# Designing an antibody Fv against a bacterial cupin

The target is a bacterial cupin with this sequence: MAKSKVMIDNSRTRVTEWIFEPGEETGQHIHEYDYVVVPMEDGVLKIIDEDGSTTFSELKKGISYFKKKGVNHNVINNNKFPYSFIEIELK

The starting Fv, numbered sequentially along each chain, is: VH: QVQLVQSGAEVKKPGASVKVSCKAFGYTFTLALIHWVRQAPGQGLEWVGWILVGMDETRYAQKFQGRVTMTRDTSISTAYMELSRLRSDDTAVYYCARLVLQGQSLFSSWGQGTMVTVSS VL: DIQMTQSPSSVSASVGDRVTIACQASQYFKNGYNWYQQRPGKAPQLLIYKASNLASGVPSRFSGSGSGTDFTLTINSLQPEDFATYYCQQSYNDRWTFGGGTKLEIK

All structures and binding effects described here are predicted by computation, not measured in a laboratory.

## The light-chain loops and target residues 46 to 56

Light-chain Tyr92, in CDR-L3, rests against the target's Gly52. Is Tyr92Gly likely to hurt the interaction? Yes, it likely hurts it badly, and the starting sequence remains the working design. The candidate has no reliable modelled pose. Glycine removes the ring and may also loosen the loop.

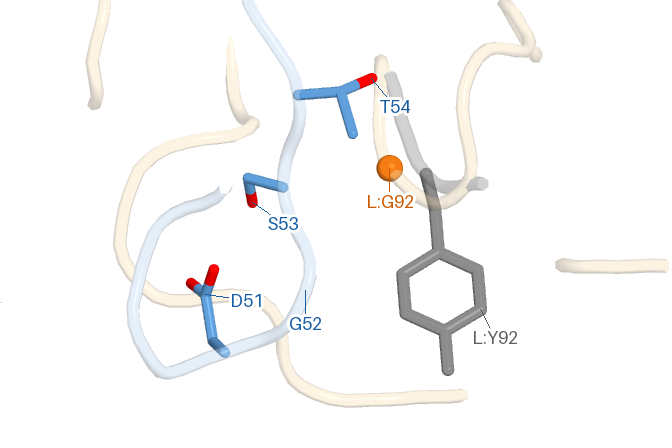
Light-chain Tyr92Gly is laid onto the earlier pose, with the old residue gray, the new one orange, and target Asp51, Gly52, Ser53 and Thr54 blue. Here and below, any dashes link polar atoms that lie close in one sampled model; the text counts only contacts that most of the models share.

Nearby, light-chain Asp94 forms a salt bridge with target Lys46 and a backbone hydrogen bond to Thr54. Does Asp94Leu improve predicted binding? No, it is a regression. Leucine touches target Lys46, Thr54 and Phe56, and the backbones of light-chain Asn31 and Gly32 gain hydrogen bonds to target Asp51. These apparently cannot make up for the lost charge pair.

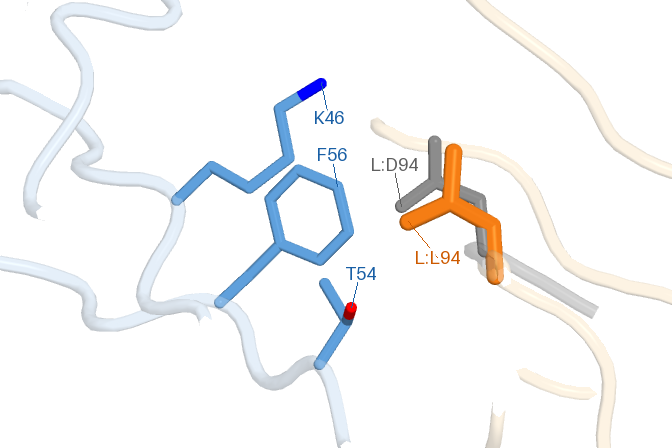
Light-chain Asp94Leu is shown with target Lys46, Thr54 and Phe56.

In CDR-L1, light-chain Phe29 lies against target Asp51. What does Phe29Met do to predicted affinity? It reduces it. Methionine meets target Ser53 instead, while light-chain Asn31 and Gly32 again gain backbone bonds to target Asp51. A flexible chain may be a poor substitute for the flat ring.

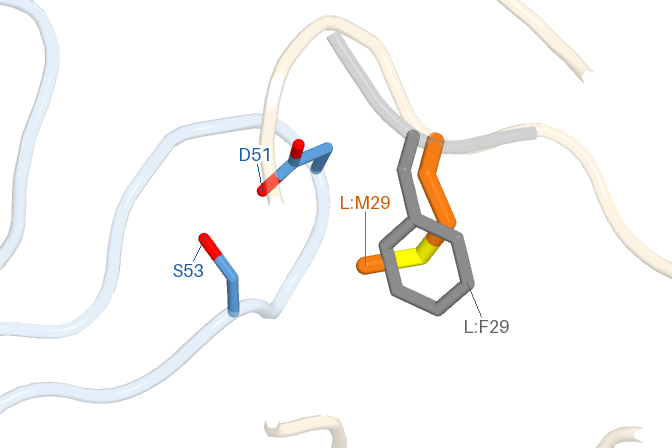
Light-chain Phe29Met is shown with target Asp51 and Ser53.

Light-chain Lys30 makes a salt bridge with target Glu50 and a backbone hydrogen bond to Asp51. Would you expect Lys30Asn to weaken the interaction? Yes, the prediction is far worse. No dependable pose emerges, so the contacts cannot tell us whether the missing lysine or the added asparagine is responsible.

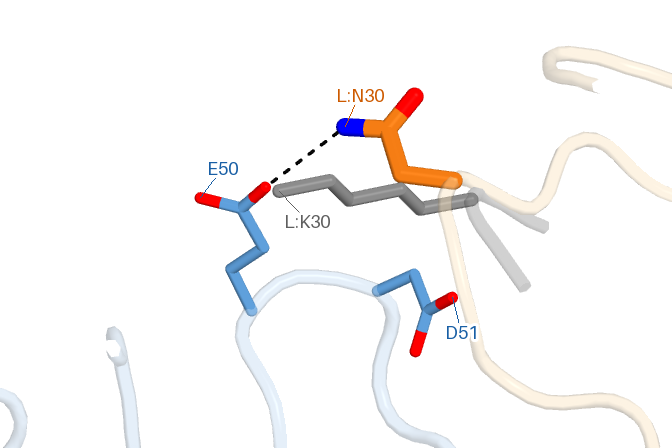
Light-chain Lys30Asn is shown with target Glu50 and Asp51.

Light-chain Ser91, in CDR-L3, pairs backbone to backbone with target Thr54, and its hydroxyl bonds to that residue's backbone and side chain. Is Ser91Asn an improvement in predicted binding? Yes, and it joins the working design. Asparagine keeps the backbone pairing and bonds to the Thr54 backbone, though no longer to its side chain. The longer amide may fit better, but the contacts alone do not explain the gain.

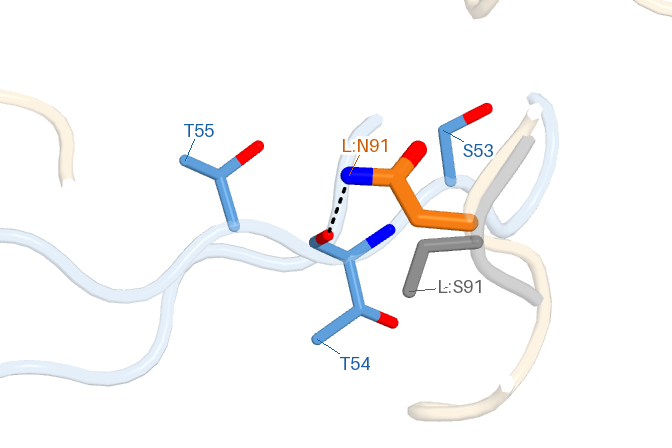
Light-chain Ser91Asn is shown with target Ser53, Thr54 and Thr55.

In this new working design, light-chain Lys30 touches target Glu50 and Asp51 and retains its salt bridge. What does Lys30Thr do to predicted affinity? It leaves it about the same, so lysine stays. Threonine keeps only the backbone bond to Asp51, while heavy-chain Val100 gains contact with target Ser57. The salt bridge thus seems dispensable, and asparagine's trouble may lie in how it shapes the loop.

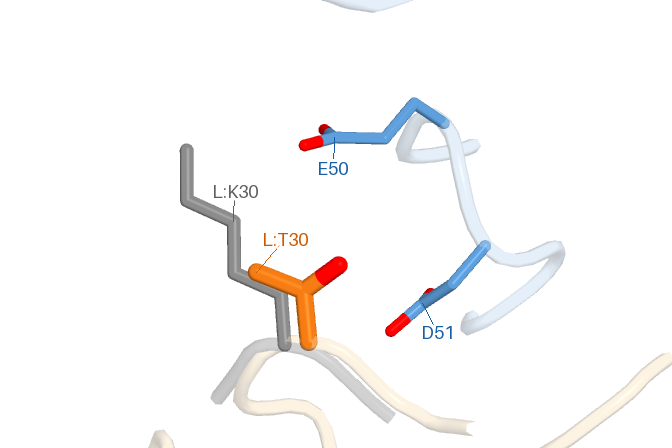
Light-chain Lys30Thr is shown with target Glu50 and Asp51.

## CDR-H3 and the neighboring light-chain loops

Heavy-chain Gln104, in CDR-H3, sits against target Phe66 and Lys67 and hydrogen-bonds to the Phe66 backbone. Is Gln104Tyr likely to harm binding? Yes, it probably does. Tyrosine only grazes those residues, and heavy-chain Leu101 loses its backbone pairing with target Glu58, although heavy-chain Met55 gains a backbone bond to target Lys80. The slimmer amide seems better able to reach the target's main chain.

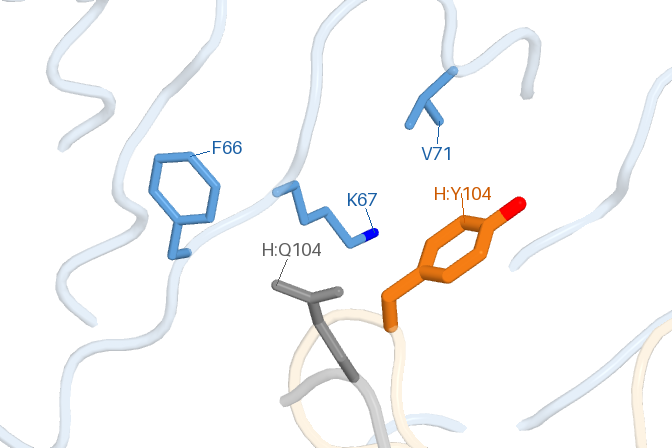
Heavy-chain Gln104Tyr is shown with target Phe66, Lys67 and Val71.

Light-chain Gly32, in CDR-L1, makes only faint contact with target Asp51 and Ser53. Does Gly32Ser represent an improvement in modelled binding? No, a large regression. Serine hydrogen-bonds to Asp51, but the heavy-chain contacts rearrange. Some appear, while heavy-chain Met55 leaves target Asn78 and Asn79, and heavy-chain Val100 leaves target Glu58. Even a small side chain here may shift how the whole Fv sits.

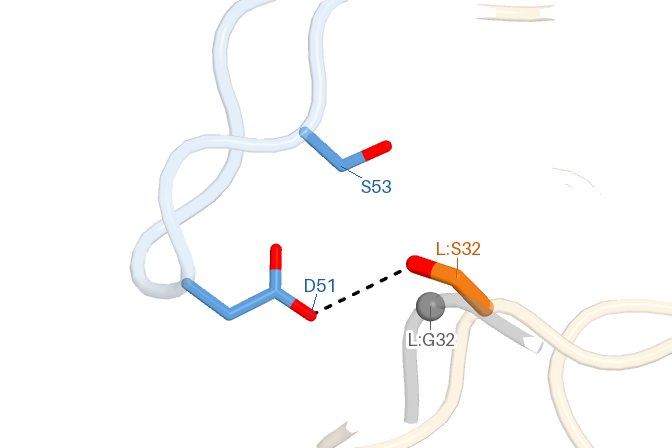
Light-chain Gly32Ser is shown with target Asp51 and Ser53.

Light-chain Asp94 still pairs its charge with target Lys46. How does Asp94Ile affect expected affinity? It lowers it sharply, and the candidate cannot be placed reliably on the target. Like leucine, isoleucine offers the lysine no negative charge, and its branching next to the backbone may add strain.

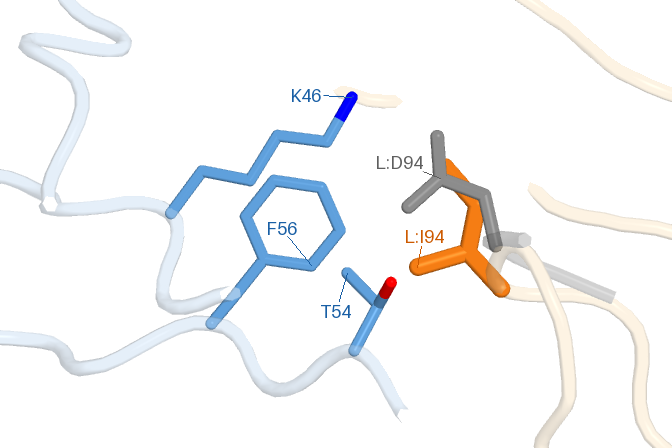
Light-chain Asp94Ile is shown with target Lys46, Thr54 and Phe56.

Heavy-chain Gln102, in CDR-H3, just brushes target Glu58 in the working design. Should we expect Gln102Tyr to hurt the interaction? Yes, predicted binding weakens. The ring skims target Glu58, Lys60 and Ile63, and light-chain Asn93 loses its backbone pairing with target Gly52. The added bulk apparently finds no snug fit on this charged patch.

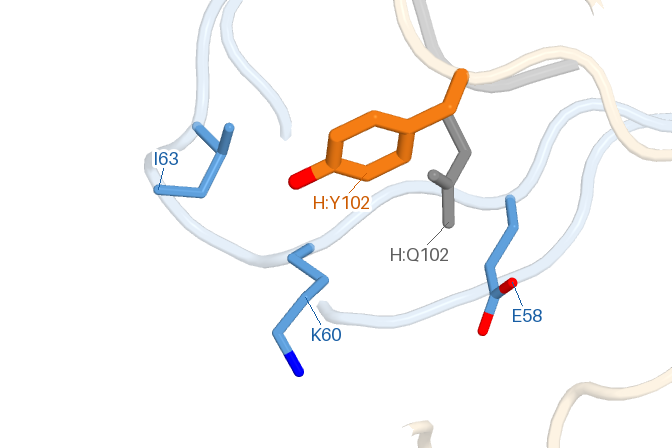
Heavy-chain Gln102Tyr is shown with target Glu58, Lys60 and Ile63.

The ring of light-chain Phe29 still leans on target Asp51. Does the Phe29Asn candidate improve computed binding? No, it falls far behind. Asparagine makes no lasting target contact. Despite some new contacts elsewhere, heavy-chain Leu101 loses its backbone pairing with target Phe56 and its contact with Ser57. This suggests that the ring helps position more than its own loop.

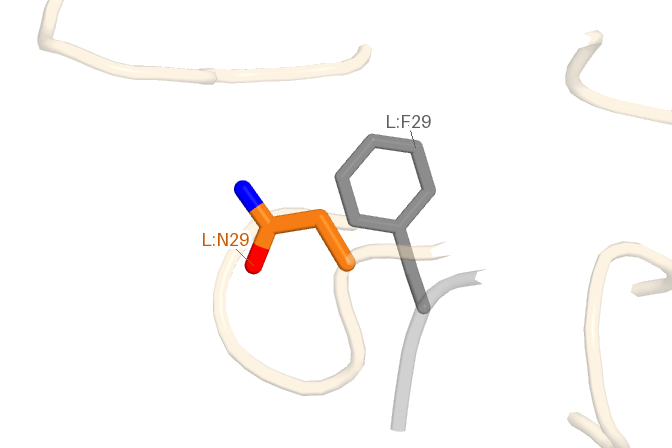
Light-chain Phe29Asn is shown with the old binder laid onto the new pose and no target residue near enough to draw.

## CDR-H2 and the target loop at Asn78

Heavy-chain Met55 lies along target Asn78, Asn79 and Lys80. What does Met55Asn do to predicted affinity? It raises it, and the mutation is carried forward alongside light-chain Ser91Asn. Asparagine trades that broad contact for a hydrogen bond to the backbone of target Asn78. A short amide plausibly suits this polar loop better than a greasy side chain does.

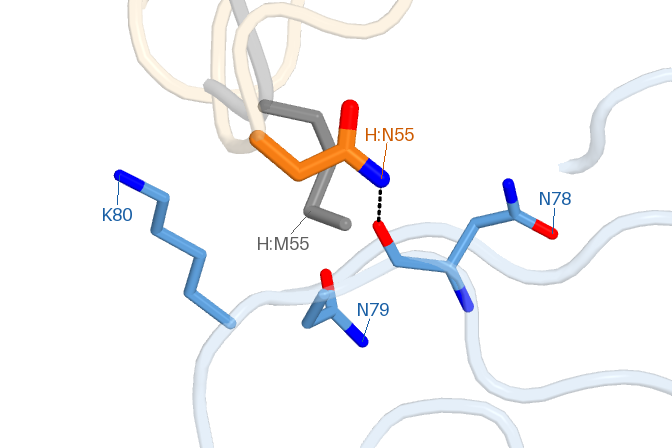
Heavy-chain Met55Asn is shown with target Asn78, Asn79 and Lys80.

## The target strand from Thr54 to Glu58

Light-chain Asn91 hydrogen-bonds to target Thr54 through both its backbone and its side chain. Is Asn91Val likely to damage the interaction? Yes, it likely does. Only the backbone pairing survives. Serine and asparagine can each offer the Thr54 backbone a side-chain hydrogen bond, and valine's inability to do so probably explains the loss.

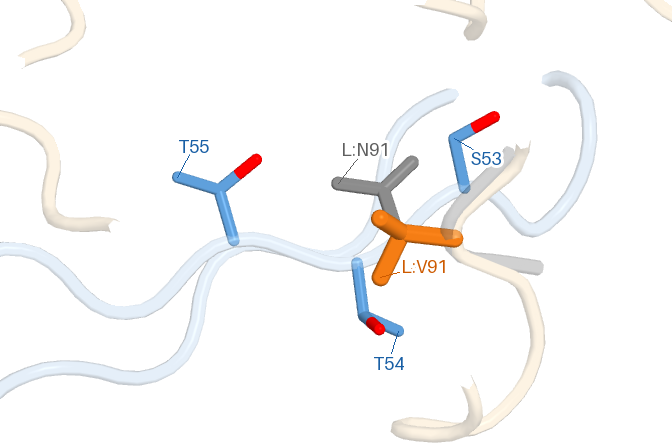
Light-chain Asn91Val is shown with target Ser53, Thr54 and Thr55.

Heavy-chain Tyr27, in CDR-H1, now scarcely reaches target Glu58. Does Tyr27Ile count as an improvement in predicted binding? Yes, and this candidate becomes the working design. Isoleucine has no persistent target contact, but heavy-chain Leu31 now meets target Glu58. The benefit is probably indirect, perhaps through the way the loop settles.

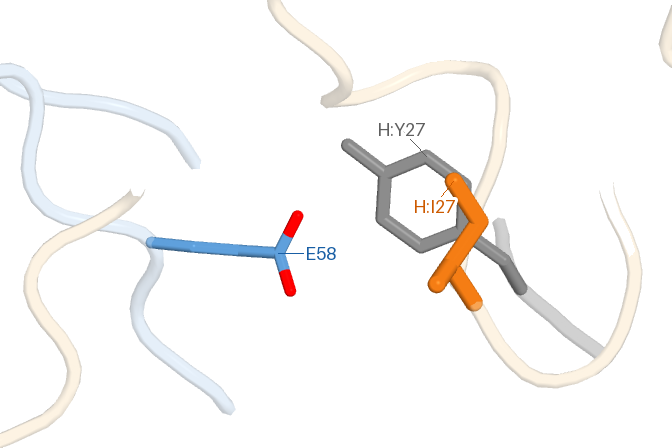
Heavy-chain Tyr27Ile is shown with target Glu58.

## The light chain at target Asp51 and Lys46

Light-chain Asn31, in CDR-L1, lightly touches target Asp51. What happens to predicted affinity with Asn31Tyr? It stays about level, and asparagine is retained. Tyrosine rests on target Asp49 and makes a backbone hydrogen bond to Asp51. The cost of shielding an acidic surface from water may offset these contacts.

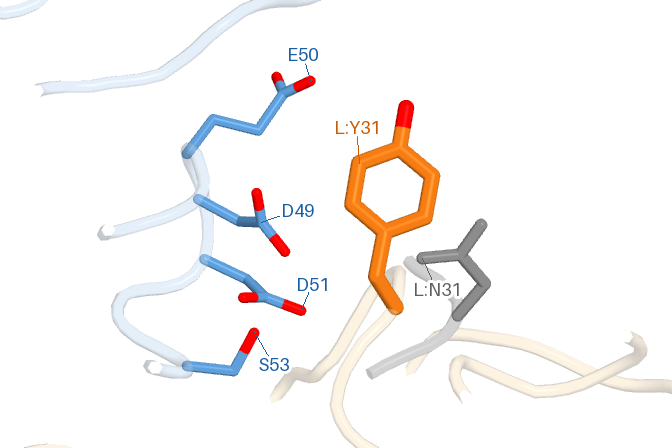
Light-chain Asn31Tyr is shown with target Asp49, Glu50, Asp51 and Ser53.

Light-chain Asp94 lies against target Lys46 with its salt bridge intact. Would Asp94His be expected to hurt binding? Yes, the predicted loss is large. Histidine touches target Lys46 and Thr54 but forms no salt bridge. Among other shifts, heavy-chain Leu52 loses target Val44 and Asn78, and heavy-chain Leu101 loses target Ser57. As with leucine and isoleucine, the missing negative charge is the likeliest cause.

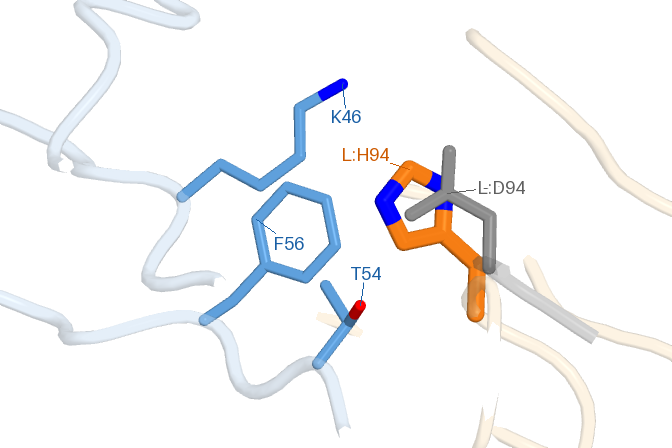
Light-chain Asp94His is shown with target Lys46, Thr54 and Phe56.

Light-chain Phe29 remains in contact with target Asp51. Does Phe29Ile improve modelled binding? No, it is a large regression. Isoleucine finds no stable contact, and heavy-chain Leu101 again loses its backbone pairing with target Phe56 and its contact with Ser57. Taken with methionine and asparagine, this suggests that the ring's size and shape matter, and that hydrophobicity alone is not enough.

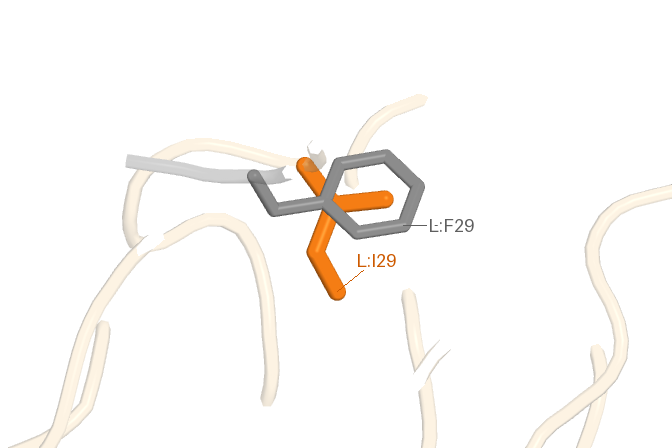
Light-chain Phe29Ile is shown with the old binder laid onto the new pose and no target residue near enough to draw.

## The whole interface

The best design combines light-chain Ser91Asn with heavy-chain Tyr27Ile/Met55Asn and is predicted to bind far better than the start. Its sequence is: VH: QVQLVQSGAEVKKPGASVKVSCKAFGITFTLALIHWVRQAPGQGLEWVGWILVGNDETRYAQKFQGRVTMTRDTSISTAYMELSRLRSDDTAVYYCARLVLQGQSLFSSWGQGTMVTVSS VL: DIQMTQSPSSVSASVGDRVTIACQASQYFKNGYNWYQQRPGKAPQLLIYKASNLASGVPSRFSGSGSGTDFTLTINSLQPEDFATYYCQQNYNDRWTFGGGTKLEIK

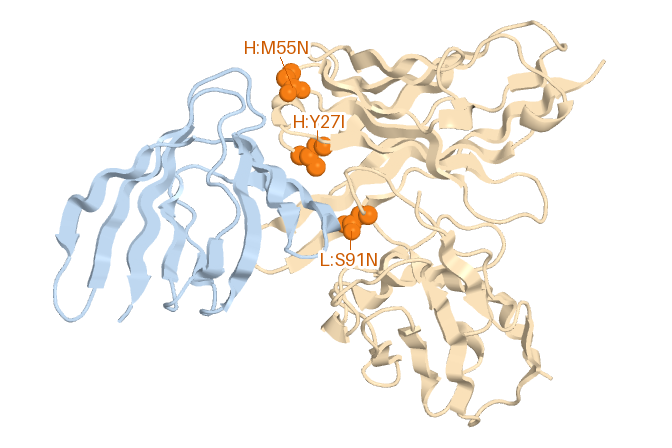
The final complex shows the target in pale blue, the binder in pale orange and the mutated side chains as orange spheres.

What does this cupin want from a binder? The predictions favor backbone pairing along its strand from Gly52 to Glu58. Light-chain Asn93 and Asn91 pair with target Gly52 and Thr54, respectively, and heavy-chain Leu101 pairs with target Phe56 and Glu58. Heavy-chain Leu33 and Trp50 cover target Phe56, and heavy-chain Arg98 forms a salt bridge with target Glu58, although of all these binder positions only light-chain 91 is tested by mutation.

Around that strand, the predictions favor amides that reach the target's backbone: light-chain Asn91, heavy-chain Asn55 and heavy-chain Gln104. On the light chain they also favor an acid at 94 facing target Lys46, aromatic rings at 29 and 92, and glycine at 32. Heavy-chain 27 does better with isoleucine than with tyrosine, even without steady target contact. Light-chain 30 tolerates threonine but not asparagine, and light-chain 31 tolerates tyrosine.

The predictions argue against removing the light chain's acid at 94 or its rings at 29 and 92, placing tyrosine at heavy-chain 102 or 104, and gaining a local hydrogen bond at the expense of contacts across the rest of the interface.